Q: The target is a bacterial Gfo/Idh/MocA-like oxidoreductase N-terminal domain-containing protein. Its sequence, perhaps one domain of the whole, is: MRKITILMIGLGRIGGKFYEQFTQMNSENIEIIGISEPNRDNPLLDDAQDRGIPNFPDFEEALDQFGSEIDIIMDTSNRAELKQAIRQALQERKNQHTVLVPMVVDYLMWYLLPGSEAIPQSHHENIGY
The starting antibody, with heavy and light variable chains numbered sequentially along each chain shown, is: VH: EVQLVESGPSLVKPSQTLSLTCSVTGDSVTSGYWNWIRKFPGNKLEFMGYINDNGYTKYKPSLKSRISITRDTSKNQYFLQLNSVTAEDTATYYCARLIGPRPRDYEPGSYWGQGTSVTVSS VL: DIQMTQTTSSLSASLGDGITISCRASQDIQNFLNWYQQKPDGTVKLLIYYASNLQSGVPSRFSGSGSGTDYSLTISNLEQEDIATYFCQQFLPALPTFGGGTKLEIK

In silico complex, binder last:
């Protein structure tokens, strides 16, 4: 069975924690296939480079490069317009395989992590589809 | 083993449409990215476009107005159409399966056809 | 578009020598770089992928190195069969681009 592949969009407070958890797992079953982080000063970009994980500041470039090899898109930015853009980009590419994780599922997984802090109040809007 | 073979005319008149076929064996054209690349006199290589596993196509912007890539999954073939050709379209045309940006546990490698020479001339 | 530059268009070397072919990208391509060999008969063969990985079946006298914008192909212990044109190709965006090629002749 091939690994479950994840495109991570944003390596901020929440996304960065997930990145660290996934890379530290050393799993035979999951991998980060790429990231989309526009902040070039983000220190996790050095770790991504060392691990051979490509960064695509524009997420559509990652969709073009990987297509249906992406199983999961994880966007923790809590930006509804970005999630809509991602869904539209998948539809335009006829991609019926890749799943965009709803924010409520990102938060569920966050609270399953050891030592997770409460989600900031500003992130509680529009957390569904 | 994946094999690709180009076929089509070797001479096309200016303003006509160039049509080429790539016949694929050893893998399905519904799996992965299937490319058209051309080599100009003087050995410059140019990527033209692809069709992927979902049937989505993407083209070099300078060609977008006159290029079309399609496929026939029942024959395991994919096609190039280039409209309104000029002498500048004289080149050797290759179909190719290129290695992706990230190695996977299984990677089929890079496979190119032998190329087909096309001259655009009156 | 990301431009790929091979400043040396032609090289001449003796059998048994080593050579290095350079390739520069107009922006950081994160090691998404392939090296191809095109023989005089027109056939194209992948030599190196992802900057430094040797393709199966390619002799170990071929090697790739570099990062960021600067990459190199090294061929050691040159043999007659190495007469070819060598291309770099970036594939970081979905639309790959190629270097202008370096023609190798052996005296």
């Amino acid at each position: 069975m091939r690994k479950i592949t994840i495109l991570m969009i944003g390596l901020g407070r929440i996304g960065g924690k997930f990145y660290e958890q996934f890379t530290q797992m050393n799993s035979e079953n999951i991998e980060i296939i790429g990231i989309s982080e526009p902040n070039r000063d983000n220190p996790l970009l050095d770790d991504a480079q060392d691990r051979g994980i490509p960064n695509f500041p524009d997420f559509e470039e990652a969709l073009d490069q990987f297509g249906s090899e992406i199983d999961i898109i994880m966007d923790t930015s809590n930006r509804a317009e970005l999630k809509q853009a991602i869904r539209q980009a998948l539809q335009e590419r006829k991609n019926q395989h890749t799943v965009l994780v709803p924010m409520v599922v990102d938060y569920l997984m966050w609270y399953l992590l050891p030592g997770s802090e409460a989600i900031p109040q500003s992130h509680h809007e529009n957390i569904g589809y | 083993e994946v094999q690709l073979v180009e076929s089509g005319p070797s001479l096309v008149k200016p303003s006509q449409t160039l049509s080429l076929t790539c016949s694929v064996t050893g893998d399905s054209v519904t799996s992965g990215y299937w490319n058209w690349i051309r080599k100009f006199p003087g050995n410059k290589l140019e990527f033209m476009g692809y069709i992927n596993d979902n049937g989505y196509t993407k083209y070099k912007p300078s060609l977008k107005s006159r290029i079309s890539i399609t496929r026939d999954t029942s024959k395991n073939q994919y096609f190039l159409q280039l409209n309104s050709v000029t002498a500048e379209d004289t080149a050797t045309y290759y179909c190719a399966r290129l290695i992706g940006p990230r190695p996977r546990d299984y990677e089929p490698g890079s496979y190119w056809g032998q190329g087909t020479s096309v001259t655009v001339s009156s | 578009d990301i431009q790929m530059t091979q400043t040396t268009s032609s090289l001449s070397a003796s059998l048994g020598d080593g050579i290095t072919i350079s390739c520069r990208a107009s922006q950081d391509i994160q090691n998404f770089l392939n090296w191809y060999q095109q023989k005089p008969d027109g056939t194209v063969k992948l030599l190196i992928y992802y900057a430094s990985n040797l393709q199966s079946g390619v002799p170990s006298r071929f090697s790739g190195s570099g990062s960021g914008t600067d990459y190199s192909l090294t061929i050691s212990n040159l043999e007659q069969e190495d007469i070819a044109t060598y291309f770099c190709q970036q594939f970081l965006p979905a639309l790959p681009t190629f270097g202008g090629g370096t023609k190798l002749e052996i005296k």
All structures and binding changes here are computed, not measured. The first design combines heavy Tyr56Trp + Lys58Arg + Arg104Thr. What happens?

A: In the start, heavy Tyr56 packs against target Glu92 and Arg93. Heavy Lys58 forms a salt bridge with target Asp64, though it also sits near the like-charged Arg93, and heavy Arg104 only grazes target Glu69. The new design is expected to be a much weaker binder, so the start remains the current lead. The model settles on no trustworthy placement, so there are no new contacts to read and no single mutation can be blamed.

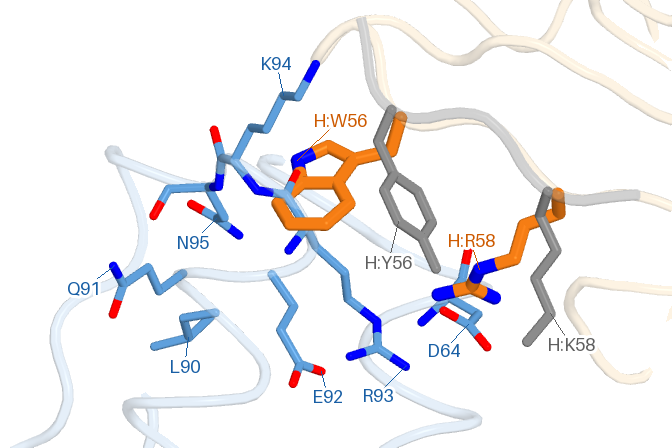
Heavy Lys58Arg and Tyr56Trp laid onto the earlier design's pose, old side chains gray, new ones orange and target residues, including Asp64, Glu92 and Arg93, blue. Here and below, any dashes link polar atoms that lie close in one sampled model; some don't hold up in repeat predictions, and the text doesn't count them.

Q: Next come heavy Asp53Glu + Tyr106Pro and light Pro93Val. What did those residues do, and what changes?

A: Heavy Asp53 makes only slight contact with target Ser68, light Pro93 only slight contact with target Gln65, and heavy Tyr106 has no steady contact. The design scores above the start in the prediction and becomes the current lead. Heavy Glu53 now packs on Ser68 and its side chain hydrogen-bonds to that residue's backbone, perhaps because it is longer than aspartate. Light Val93 packs on target Pro57 and Glu61, while its own backbone bonds to Gln65. Pro106 still touches nothing steadily. The gain belongs to the group.

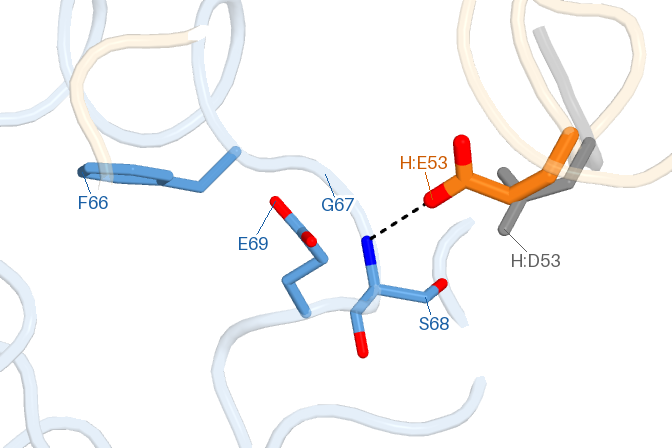
Heavy Asp53Glu beside target Gly67, Ser68 and Glu69.

Q: What about heavy Tyr50Phe + Asn52Tyr + Asp105Gly?

A: The side chain of heavy Tyr50 hydrogen-bonds to the backbone of target Asp64; Asn52 and Asp105 have no steady contact. This design also comes out ahead in the prediction and is carried forward. Phe50 gives up its hydrogen bond, but Tyr52 packs on target Gly67 and its side chain bonds to the backbone of Ser68. Heavy Glu53 loses its Ser68 contacts, while heavy Tyr33 gains bonds to the backbones of Gln65 and Phe66. A likely contributor is Tyr52, whose larger side chain offers both an aromatic face and a polar group.

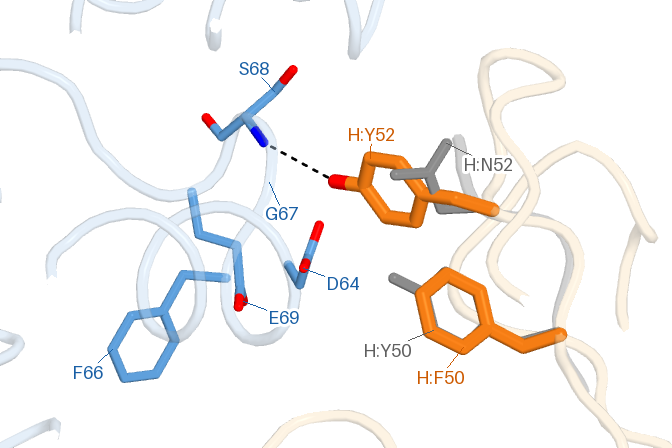
Heavy Asn52Tyr and Tyr50Phe near target Asp64, Gly67 and Ser68.

Q: Now heavy Arg102Ser with light Phe32Arg + Ala94Thr?

A: Heavy Arg102 forms salt bridges with target Glu31 and Glu69 and packs on Ile33 and Phe66. Light Phe32 packs on target Pro54. Light Ala94 packs on Asp64 and Gln65, with its own backbone bonded to Glu61. The prediction puts this design far behind, and the current lead stays. Light Arg32 still packs on Pro54, and light Thr94 even adds a side-chain bond to Glu61. Heavy Ser102, however, has only slight contact with Phe66 and Glu69. The loss probably owes something to serine having no charge to pair with the glutamates, though the mutations were not separated.

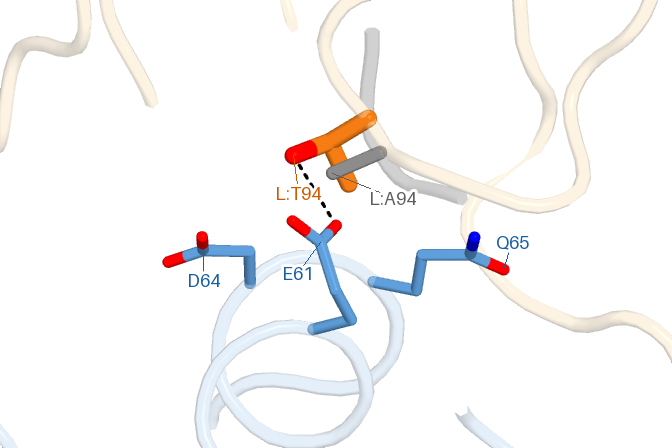
Light Ala94Thr near target Glu61, Asp64 and Gln65.

Q: How do heavy Phe50Tyr + Pro101Val and light Phe91Ser fare?

A: Heavy Phe50 barely meets target Asp64, heavy Pro101 packs on Gln65 and Phe66, and light Phe91 bonds to Gln65 through its own backbone. The design scores about level with the current lead, which is kept. Tyr50 recovers its bond to the Asp64 backbone, Val101 spreads onto Pro54 and Phe56, and light Ser91 keeps its backbone bond. Against that, heavy Arg102 loses its salt bridge with Glu69 and light Val93 its backbone bond to Gln65. Gains and losses may roughly cancel.

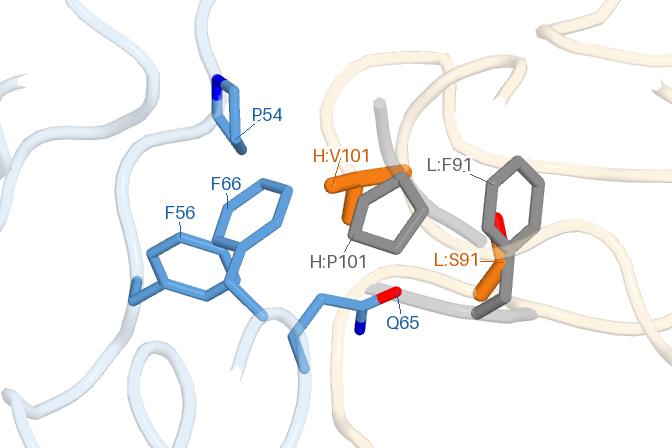
Heavy Pro101Val and light Phe91Ser around target Pro54, Phe56, Gln65 and Phe66.

Q: And three light-chain mutations, Gln30Val + Phe32Tyr + Val93Arg?

A: Light Gln30 packs on target Asn55 and its side chain bonds to that residue's backbone. Phe32 packs on Pro54, and Val93 on Pro57 and Glu61, with a backbone bond to Gln65. The result is expected to be a weaker binder, so the lead is unchanged. Tyr32 picks up Asn55 and Phe56, but Val30 has only a slight contact with target Arg40, and Arg93 keeps only its packing on Glu61. One plausible factor is that nonpolar valine cannot replace glutamine's side-chain hydrogen bond.

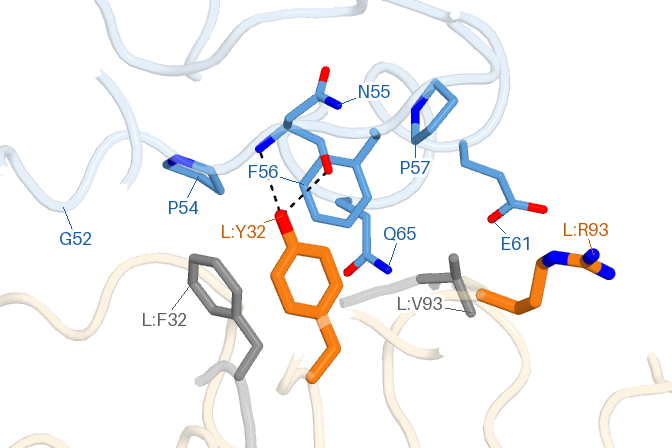
Light Phe32Tyr and Val93Arg near target Pro54, Asn55, Pro57 and Glu61.

Q: What if heavy Pro101Met + Arg102Pro join light Leu92Thr?

A: Heavy Pro101 packs on target Gln65 and Phe66, heavy Arg102 holds Glu31 and Glu69 by salt bridges, and light Leu92 bonds to Gln65 through its own backbone. Binding is predicted to be far weaker; the lead stands. Met101 adds contact with Phe56 and Thr92 keeps the backbone bond, but Pro102 touches only Phe66. As with serine at this position, the missing positive charge is a reasonable suspect, even though heavy Arg104 now pairs with Glu31.

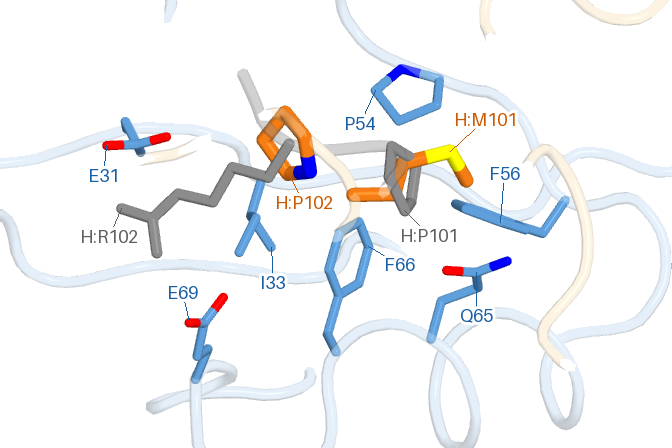
Heavy Pro101Met and Arg102Pro among target Glu31, Ile33, Phe66 and Glu69.

Q: Consider heavy Tyr33Met + Tyr52Phe and light Leu92Tyr.

A: Heavy Tyr33 packs on target Asp64 and Gln65, and its side chain bonds to the backbones of Asp64, Gln65, Phe66 and Gly67. Heavy Tyr52 packs on Gly67 and bonds to the Ser68 backbone; light Leu92 has its backbone bond to Gln65. This design scores below the current lead, which remains. The whole pose shifts. Met33 packs only on Asp64, Phe52 only on Gly67, and light Tyr92 trades its backbone bond for packing on Pro57. Both heavy-chain replacements lack tyrosine's hydroxyl, which may explain part of the loss.

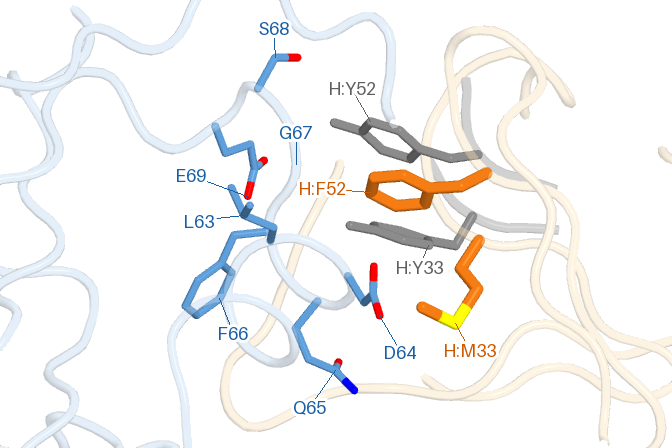
Heavy Tyr33Met and Tyr52Phe near target Asp64, Gln65, Gly67 and Ser68.

Q: Heavy Gly55Arg + Tyr56Glu + Pro101Ile is another combination. Does it help?

A: Heavy Gly55 barely meets target Lys94. Tyr56 packs on Glu92 and Arg93 and bonds to Asp64, while Pro101 packs on Gln65 and Phe66. The prediction drops sharply, and the lead is retained. Ile101 reaches further, onto Pro54 and Phe56, but Arg55 finds no steady partner and Glu56 packs only on Arg93. A negative charge at 56, near Asp64 and Glu92, may be unfavorable; the other mutations could also contribute.

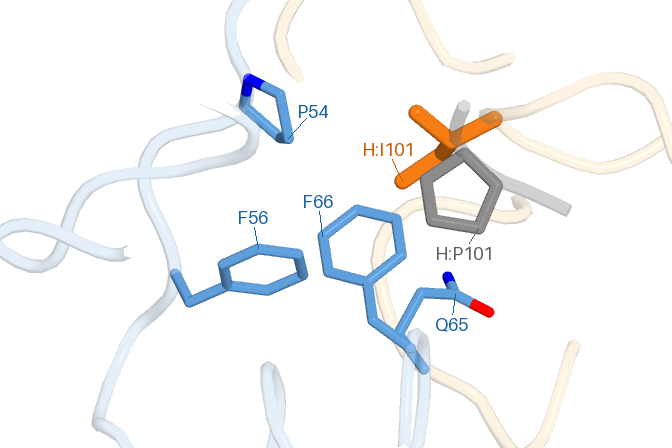
Heavy Pro101Ile near target Pro54, Phe56, Gln65 and Phe66.

Q: Try the same region with heavy Gly55Trp + Tyr56Asn, plus light Phe91Gln.

A: The old contacts are heavy Gly55's faint touch on target Lys94, heavy Tyr56's hold on Asp64, Glu92 and Arg93, and light Phe91's backbone bond to Gln65. There is essentially no predicted change, and the lead is kept. Trp55 finds nothing steady, Asn56 packs on Arg93 and bonds to its backbone, and light Gln91 keeps the backbone bond. Neutral, polar asparagine seems able to make do at 56, at least in this company.

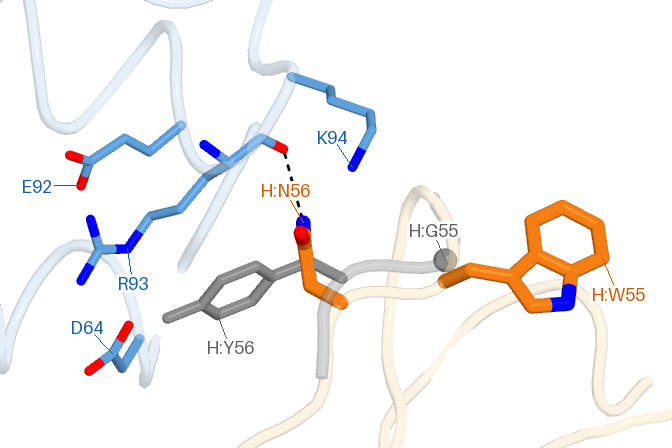
Heavy Tyr56Asn and Gly55Trp near target Asp64, Glu92, Arg93 and Lys94.

Q: Then light Phe91Ser + Val93Leu + Leu95Ile?

A: Light Phe91 bonds to target Gln65 through its backbone. Val93 does the same and packs on Pro57 and Glu61; Leu95 has no steady contact. This one is expected to be a stronger binder and becomes the current lead. Yet Ser91 and Leu93 repeat the old contacts and Ile95 still has none. The only listed gain is heavy Arg104 packing on Glu69, so the contacts do not really explain the improvement.

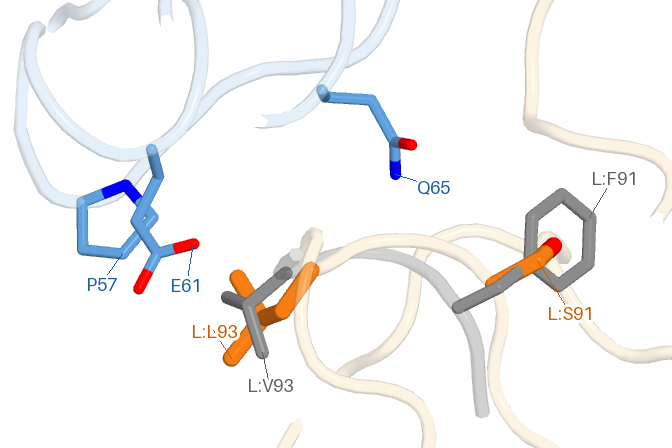
Light Val93Leu and Phe91Ser near target Pro57, Glu61 and Gln65.

Q: From there, heavy Arg104Ile with light Leu92Ala + Leu93Phe?

A: Heavy Arg104 packs on target Glu69 and forms a salt bridge with it. Light Leu92 packs on Phe56 and Leu93 on Pro57 and Glu61, both with backbone bonds to Gln65. The design falls far behind in the prediction, leaving the lead in place. Ile104 has no steady contact, Ala92 keeps only its backbone bond, and Phe93 only its packing on Glu61. Uncharged isoleucine cannot pair with Glu69, a probable part of a shared loss.

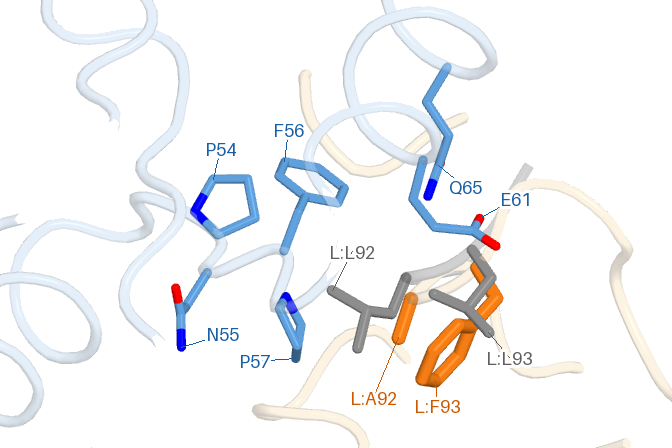
Light Leu93Phe and Leu92Ala near target Phe56, Pro57, Glu61 and Gln65.

Q: What follows from heavy Tyr33Asp and light Ser91Ile + Leu92Asn?

A: Heavy Tyr33 has its packing and its side-chain bonds along target residues 64 to 67. Light Ser91 and Leu92 have backbone bonds to Gln65, and Leu92 also packs on Phe56. Predicted binding is much weaker, and the lead holds. Ile91 and Asn92 keep their backbone bonds, but Asn92 loses Phe56 and Asp33 touches nothing steadily. Aspartate is smaller, not aromatic, and carries the same charge as nearby Asp64, which may well hurt.

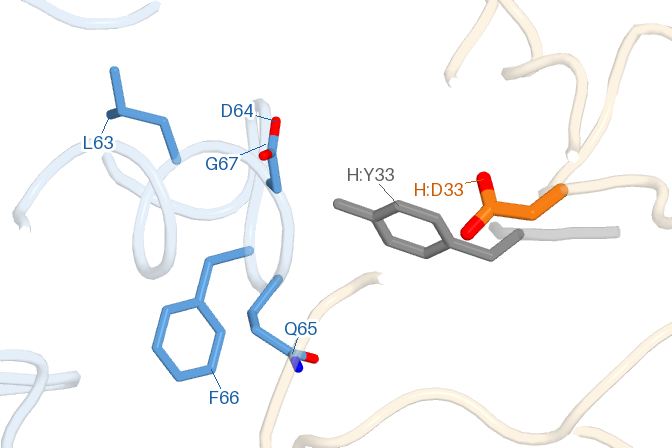
Heavy Tyr33Asp near target Asp64, Gln65, Phe66 and Gly67.

Q: Heavy Tyr56Trp returns, now with light Asp28Glu + Tyr50Phe. Same story?

A: Heavy Tyr56 packs on target Glu92 and Arg93, light Tyr50's side chain bonds to the backbone of Gln49, and light Asp28 has no steady contact. The design scores about even with the current lead, which is not replaced. Trp56 packs on Asp64 and Arg93, Glu28 barely meets Gln49, and Phe50 swaps its bond for a faint touch on Gly52. Another large aromatic appears tolerable at heavy 56, so the earlier collapse with Trp56 probably had other contributors.

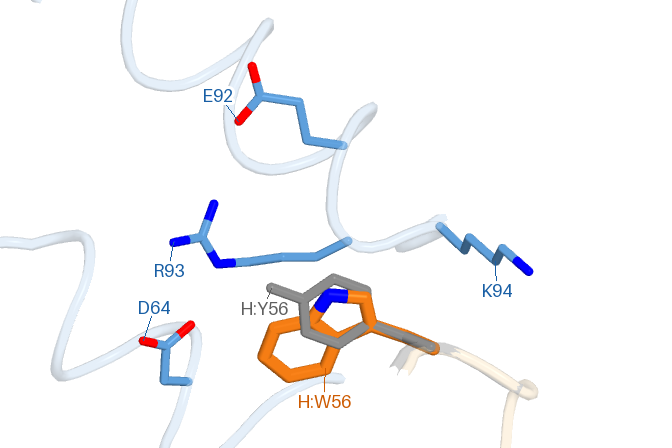
Heavy Tyr56Trp near target Asp64, Glu92 and Arg93.

Q: And light Asn31Arg + Ser91Tyr + Leu93Met?

A: Light Asn31 barely reaches target Gln49, Ser91 has its backbone bond to Gln65, and Leu93 combines the same kind of bond with packing on Pro57 and Glu61. The prediction hardly moves, so the lead stays. All these contacts persist in the new residues. Methionine is nonpolar like leucine, which fits its easy substitution here.

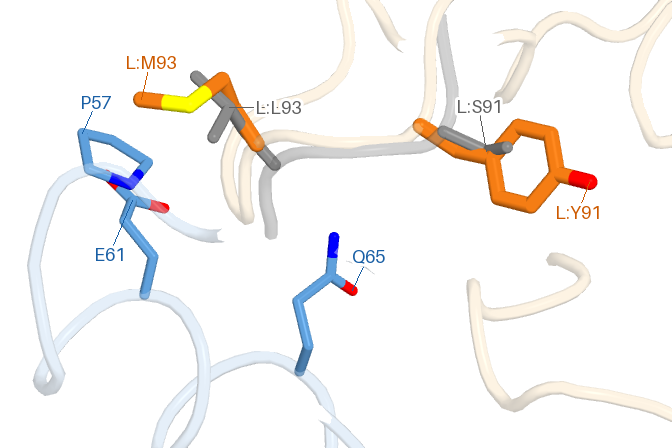
Light Leu93Met and Ser91Tyr near target Pro57, Glu61 and Gln65.

Q: Last, heavy Tyr33Trp with light Gln30His + Leu92Asn?

A: Heavy Tyr33 has its bonds and packing along target residues 64 to 67, light Gln30 holds Asn55, and light Leu92 packs on Phe56 with a backbone bond to Gln65. The design is expected to be a far weaker binder, and the lead survives. Trp33 packs on Gln65, Phe66 and Gly67 but bonds only to the Asp64 backbone. His30 turns to Arg40, and Asn92 barely touches Gln65. Being aromatic may not be enough at heavy 33 without tyrosine's hydroxyl, though the light-chain losses are mixed in.

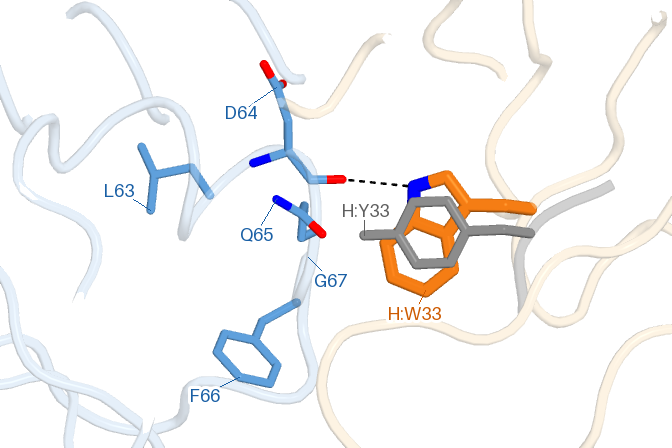
Heavy Tyr33Trp near target Asp64, Gln65, Phe66 and Gly67.

Q: Which design finishes best?

A: The one that gained light Phe91Ser + Val93Leu + Leu95Ile on top of the two earlier improvements. It is predicted to bind far more strongly than the start. Its sequence is: VH: EVQLVESGPSLVKPSQTLSLTCSVTGDSVTSGYWNWIRKFPGNKLEFMGFIYENGYTKYKPSLKSRISITRDTSKNQYFLQLNSVTAEDTATYYCARLIGPRPRGPEPGSYWGQGTSVTVSS VL: DIQMTQTTSSLSASLGDGITISCRASQDIQNFLNWYQQKPDGTVKLLIYYASNLQSGVPSRFSGSGSGTDYSLTISNLEQEDIATYFCQQSLLAIPTFGGGTKLEIK

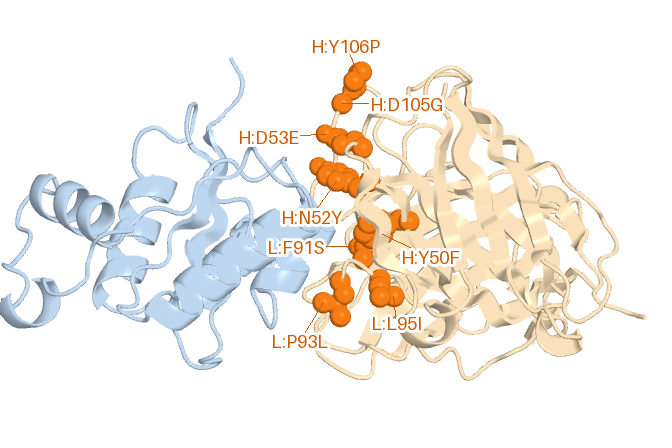
The whole final complex, target pale blue and binder pale orange, with side chains that differ from the start as orange spheres.

Q: So what does this target want from a binder?

A: The predictions favor positive charge facing Glu31 and Glu69: keep arginine at heavy 102 and 104, since every uncharged replacement tried there came with a large loss. They favor tyrosine at heavy 33, where methionine, aspartate and tryptophan all accompanied losses, and at heavy 52, beside Gly67 and Ser68. Heavy Lys58 suits Asp64, but its one replacement, arginine, came in a group and settles little.

Heavy 56 accepts tyrosine, tryptophan or asparagine in some settings; glutamate is best avoided. Heavy 101 can be proline or valine, while the losses with methionine and isoleucine remain unassigned.

On the light chain, position 93 favors a mid-sized nonpolar residue such as leucine, valine or methionine over arginine or phenylalanine. Leucine at 92, against Phe56, and glutamine at 30, against Asn55, look worth keeping, though their replacements were never tested alone. Position 91 works through its backbone, so serine, glutamine and tyrosine all pass. Above all, avoid giving up the arginines or heavy Tyr33 for a little extra packing elsewhere.